# A minibinder at the surface of a Cof-family hydrolase

An arginine on one of the target's helices stood out at this site: in the starting model, residues from all three helices of the binder touched it. The target was an Actinomycetes hydrolase of the Cof group, in subfamily IIB of the haloacid dehalogenase superfamily, and the binder was a 77-residue minibinder.

Target sequence: MHSLATPRLVATDLDGTALRTDGTVSSRTVAAFARVEESGAALVFVTGRPPRWMRPVADAVRHRGLAVCANGALVYDLHTERIVESHLIAVDALQEVVAQLRANVPGLAFSVEYEGGFAHESDFLIGRLDRKAQNVVCADSASLTSRPCAKLLALHPGMGPDELLATVHELVGHLVTATHSSGRGLIEMSAHGVTKATALAALAREHAVEAADVVAFGDMPNDLPMLSWAGTSYAVANAHPEVLAAVDHVTAANNDDGVALVLEELYT

Starting binder sequence: SEEEFEEAIEEFEEALDAFIANEDEEVEDELAEELLEALIDIDDAHKEAVAESDNPIELREVFKQYRYAWRDNIYTQ

Here is the predicted structure of the unmutated complex.
């Protein structure tokens, strides 16, 4: 049974949730987002993406909303295209984490997401988009850890992500918050206590919105803290089985405008 | 159908192999576009197979693996 009250904040993941598989946002979904903002409700995107990958999303949603980027470390205003909040791993914590992981887990390669750039060790495999980017540099660990960062990444070519996550958490979980979102041995680390959920909760508080007045959409286990925190939660039909089992409601798949269908019902 | 889904998977795997093996920056964009097109073909065939299947959750899990394979080669994180 859905709430009769119109939510005051909409939170949605992007990849696999609000975005189609090809990375686009349908015209139906754009219109639904406009109705959310026209009602006076806040529209917040919640993503692992860094701000430097957000231009196509900003264009697609007509520069609407705020984005909690880098798993909560950076809040990015899609209208002004500026970072408006940062929660960074401090240099001393960053250096200690890399030292501990390198000493105890042979074969790791590291990279870091800064507020305005990305640096990686030579053994850290980077994707197509970063191979030609101007603000992506190859550097050694001394250079990588010389500045605070939004996200530290550790890549291991042979370990699976669950095994690596358990190891990383055991070694440095008191210094950073670690998660994974892919099938390879890639662990993403944020400042201690910083998650999609805590960043969203802080943003909701800044807008004077209680969790009970939030509707959230997601598809993967790293969305579960946000979905659990929100007063009303939805999973798209393509979501991970664990997410489907945990949410209040299920809507259509990302490629079938699942988020828009719900928003059309909530924001008449 | 599941047959079309399996065929789309084979085409994606060939496109992925070509993308990974490529060392020529001049053709990389074309190969990346072909890989995305192959993923979209999987997605289309997967929707039809899910509609016909007694076990749609399993088919969605298989598609998810190919979406991740694509993502891990295009995006660093």

Every structure and every change in binding described here was computed, and none was measured. Each variant carried one binder mutation and was compared with the current lead, the best design up to that point.

## Helix 3 beside the target's Met220

The first variant carried Lys64His, replacing a lysine that rested against the target's Met220. The mutation was predicted to improve binding, and this variant became the current lead. His64 kept the Met220 contact, met the target's His240 and hydrogen-bonded to its Asn238 backbone. The compact polar ring probably suited these loops better than a flexible lysine. The binder's Arg60, Arg67 and Tyr68 also gained contacts, although some were lost around the target's Arg128.

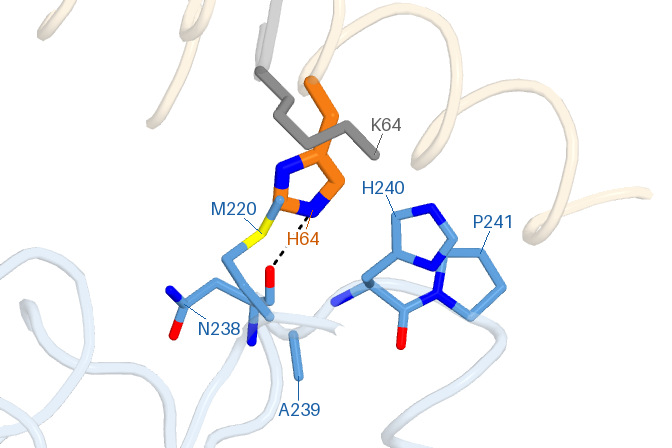
Lys64His, with the old side chain in gray, the new one in orange, and target residues including Met220, Asn238 and His240 in blue. Here and below, any dashes link polar atoms that lie close in one sampled model; the text counts only contacts that most of the models share.

## The basic patch around the target's Arg128

Glu28Asp shortened a helix 2 side chain that formed a salt bridge with the target's Arg131. Predicted affinity fell. Asp28 paired with the target's Arg128 and Lys132 instead, and contacts shifted elsewhere. Since the charge was unchanged, glutamate's longer reach toward Arg131 may have mattered.

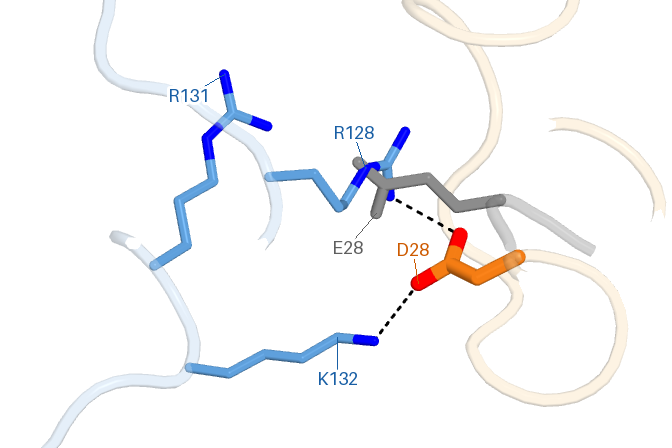
Glu28Asp beside the target's Arg128, Arg131 and Lys132.

At the end of helix 3, Ile74Leu altered a residue whose backbone hydrogen-bonded to that of the target's Arg128. This variant was predicted to bind more weakly. Leu74 kept the bond and added one to the target's Leu129, but contacts with the target's Asp15, Asp22 and Ile126 disappeared elsewhere. The local contacts did not explain the decline.

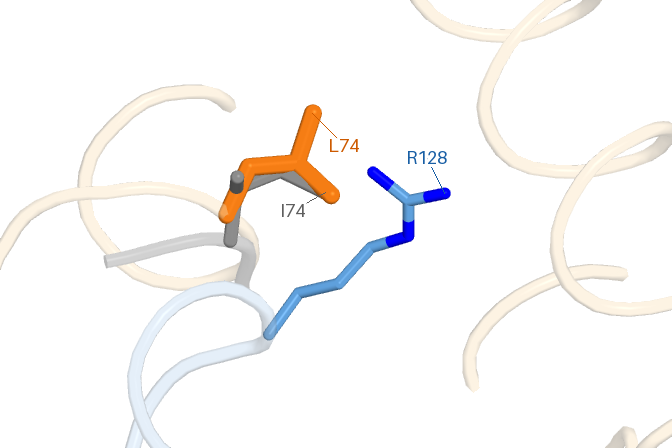
Ile74Leu next to the target's Arg128.

Asp29Trp put a large aromatic ring in place of an aspartate that formed salt bridges with the target's Arg128 and Lys132. Predicted affinity fell sharply. The binder could not be placed reliably, so its new contacts were unknown. Losing the charge pairing was a likely cause, perhaps compounded by bulk.

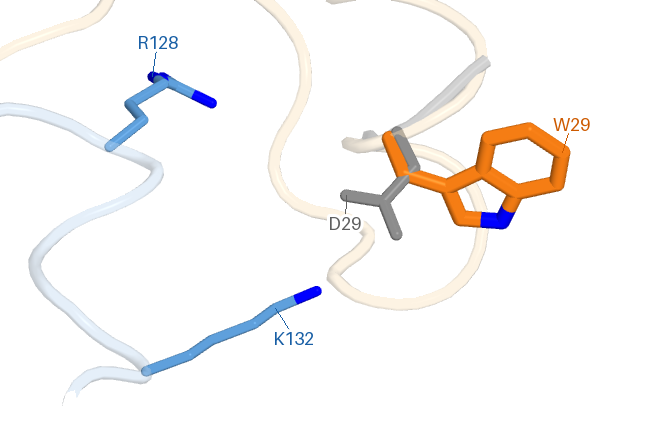
Asp29Trp with the target's Arg128 and Lys132.

Glu28Pro exchanged the acidic partner of the target's Arg131 for proline. It was predicted to impair binding severely, and no dependable model of the complex emerged. Proline carries no charge and lacks a backbone amide hydrogen, so it may have disturbed helix 2 as well as removing the salt bridge.

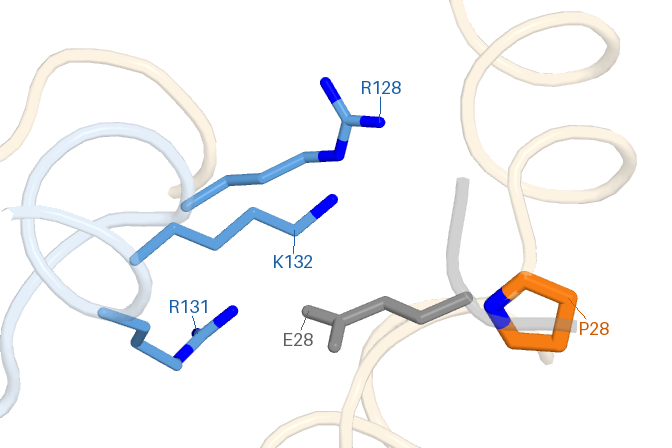
Glu28Pro near the target's Arg128, Arg131 and Lys132.

Asp29Arg reversed the charge of the residue bridging the target's Arg128 and Lys132. The variant was predicted to bind far more weakly, with its position on the target uncertain. An arginine facing these positive side chains would plausibly turn attraction into repulsion.

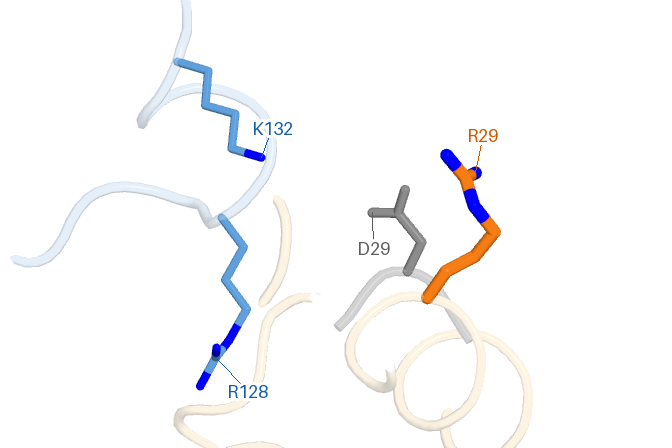
Asp29Arg alongside the target's Arg128 and Lys132.

## The target's Asn238 and His240 loop

His64Glu replaced the ring that touched the target's Met220 and His240 and bonded to its Asn238 backbone. Predicted affinity fell, so His64 stayed. Glu64 retained only the Met220 contact, and the binder's Lys47 lost its salt bridge with the target's Asp256. Neither lysine nor glutamate had engaged the loop as histidine did, suggesting that ring shape and hydrogen bonding counted for more than charge.

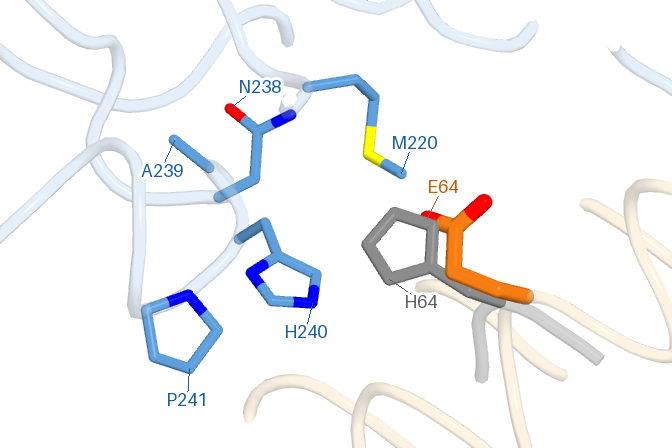
His64Glu among the target's Met220, Asn238 and His240.

## The acidic pair on helix 2

Glu28Lys placed a positive side chain where glutamate had paired with the target's Arg131. The mutation was predicted to impair binding greatly, and the binding arrangement was left unresolved. Repulsion from the basic patch was a reasonable inference, consistent with the milder penalty for aspartate, which kept the negative charge.

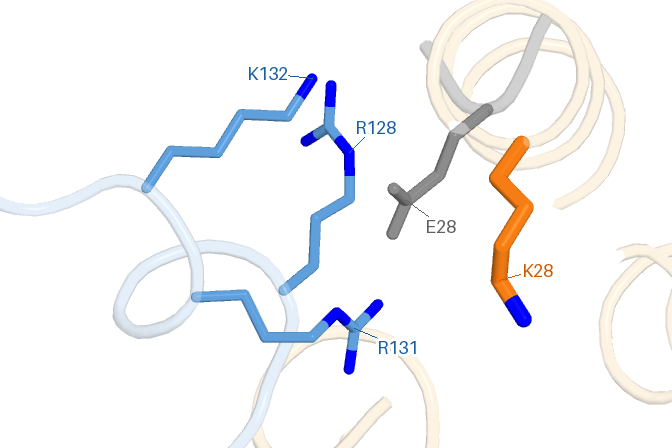
Glu28Lys, laid onto the current lead's pose, with the target's Arg128, Arg131 and Lys132.

Asp29Thr substituted a small, neutral residue for the partner of the target's Arg128 and Lys132. Predicted affinity fell steeply, again without a trustworthy placement. Bulky, positive and small polar replacements had all fared badly, which pointed to the missing carboxylate as the shared cause. The current lead still carried Lys64His alone.

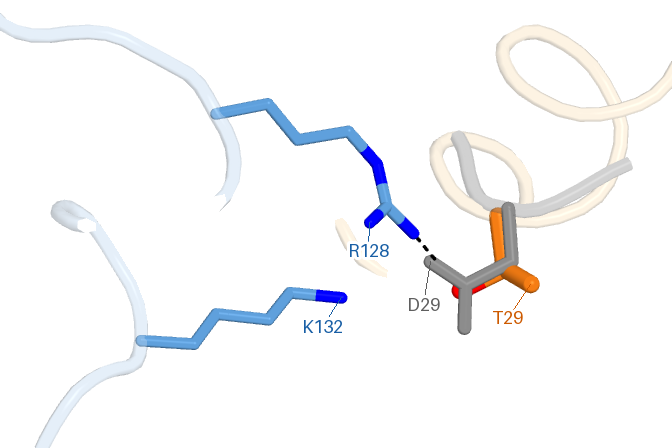
Asp29Thr beside the target's Arg128 and Lys132.

## Helix 3 against the target's Pro241

Glu61His changed a glutamate that lay against the target's Pro241. Predicted affinity rose, making Glu61His/Lys64His the current lead. His61 touched the same proline, while the binder's Ile74 regained its packing against the target's Arg128. A flat ring may have suited proline's nonpolar surface better than a charged carboxylate, though the contacts did not establish this.

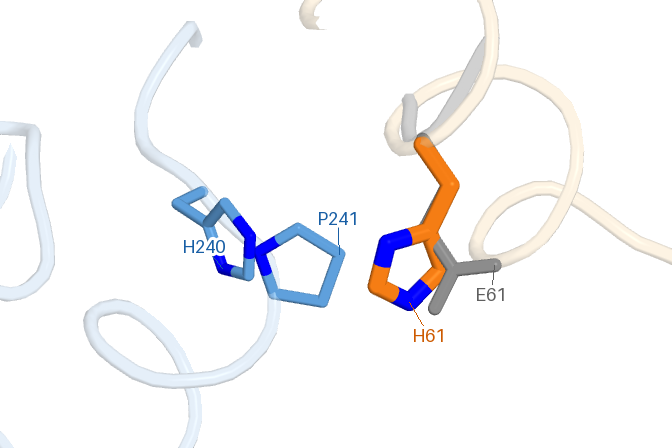
Glu61His with the target's His240 and Pro241.

## The binder's tail and its pocket

Thr76Phe introduced an aromatic ring near the C-terminus. The threonine had nestled against the target's Phe118, Phe124 and Ile126, hydrogen-bonded to its Asp130 and Gly127 backbone, and bonded through its own backbone to the target's Arg184. The variant was predicted to bind much more weakly. Phe76 packed only against the target's Leu186, and the binder's Ile74 and Gln77 lost contacts too. The pocket apparently favored a small side chain offering both a methyl and a hydroxyl group.

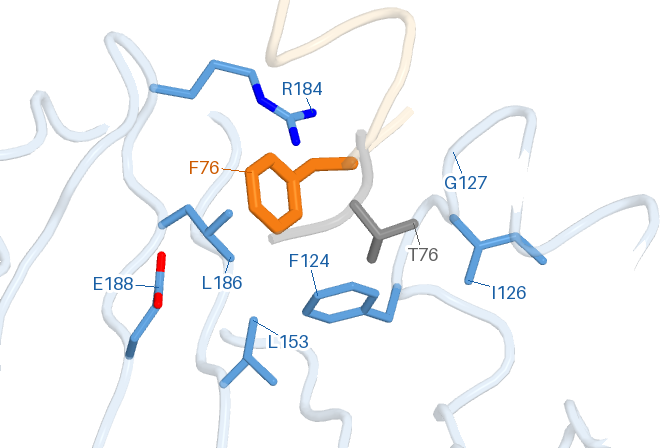
Thr76Phe among target residues including Phe124, Ile126, Arg184 and Leu186.

Asn73Asp added a negative charge to a residue that only grazed the target's Gly127 and Arg128. A large fall in predicted affinity followed, and the complex could not be modelled with confidence. Such sparse contacts offered no explanation, although the charge might have unsettled the end of helix 3 beside the binder's Asp72.

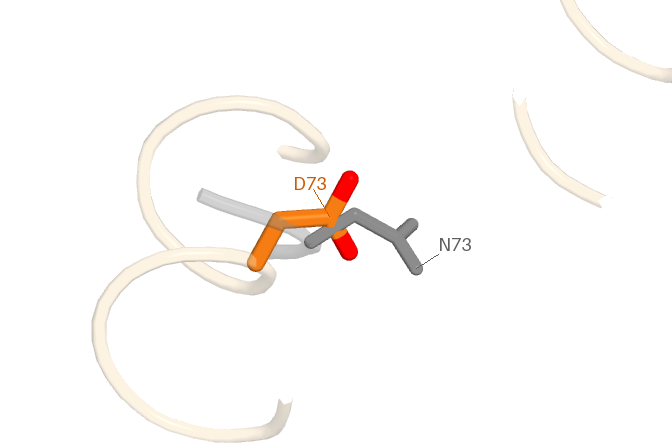
Asn73Asp, with no target residue near enough to be drawn.

Gln77Met changed the terminal residue, which lay against the target's Pro50, Trp53 and Lys151 and hydrogen-bonded to its Glu113 and Lys151. This was predicted to impair binding, leaving the current lead unchanged. Met77 merely brushed the target's Leu153, Leu186 and Glu188. Glutamine's amide can both donate and accept hydrogen bonds, which probably anchored the tail in a way methionine could not.

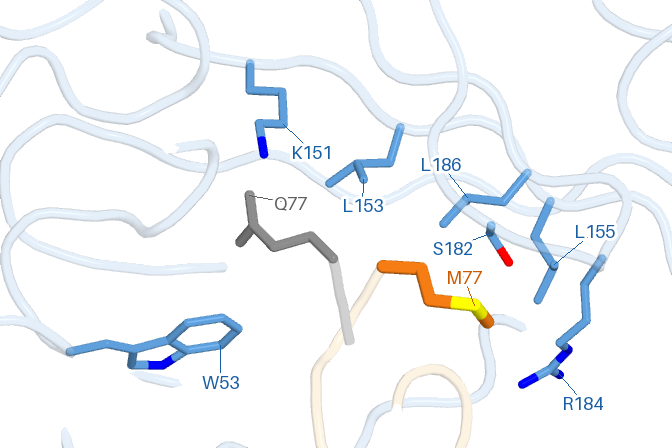
Gln77Met with target residues including Trp53, Lys151, Leu153 and Leu186.

## The edge near the target's Asn238

Phe63Tyr added a hydroxyl to a helix 3 ring in glancing contact with the target's Asn238. The variant was predicted to bind more tightly and became the current lead. Tyr63 still scarcely reached Asn238, but the binder's Leu36 and Asp43 gained packing against the target's Thr21. A small shift of the helices was a possible cause, as the tyrosine's own contacts did not account for the gain.

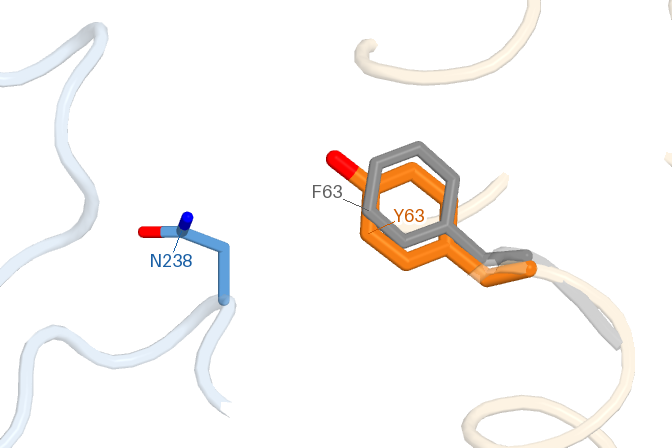
Phe63Tyr near the target's Asn238.

## The whole interface

The best design overall carried Glu61His/Phe63Tyr/Lys64His. It was predicted to bind far more tightly than the start, with a confidently modelled interface.

Final binder sequence: SEEEFEEAIEEFEEALDAFIANEDEEVEDELAEELLEALIDIDDAHKEAVAESDNPIELRHVYHQYRYAWRDNIYTQ

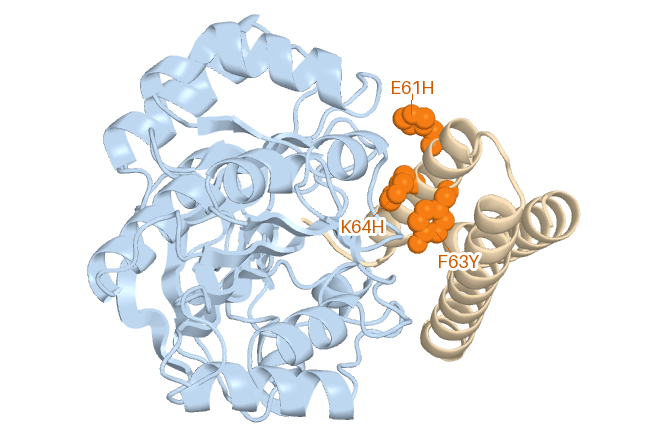
The final complex, with the target in pale blue, the binder in pale orange and the side chains of Glu61His/Phe63Tyr/Lys64His as orange spheres.

The predictions favored acidic binder residues opposite the target's basic patch: glutamate at 28 to reach Arg131, and aspartate at 29 to pair with Arg128 and Lys132. Toward the binder's C-terminus, they favored neutral Asn73, beta-branched Ile74, small hydroxyl-bearing Thr76 and the amide of Gln77. Along helix 3, they preferred polar rings, with histidines at 61 and 64 against the target's Asn238 to Pro241 loop and tyrosine at 63.

By the same predictions, the changes most worth avoiding in the binder were removing or reversing the charge at 28 or 29, putting aspartate at 73 and placing a bulky ring at 76. Even conservative swaps at 28 and 74 lowered predicted affinity, suggesting that this target rewarded side-chain length and shape as well as matching charge.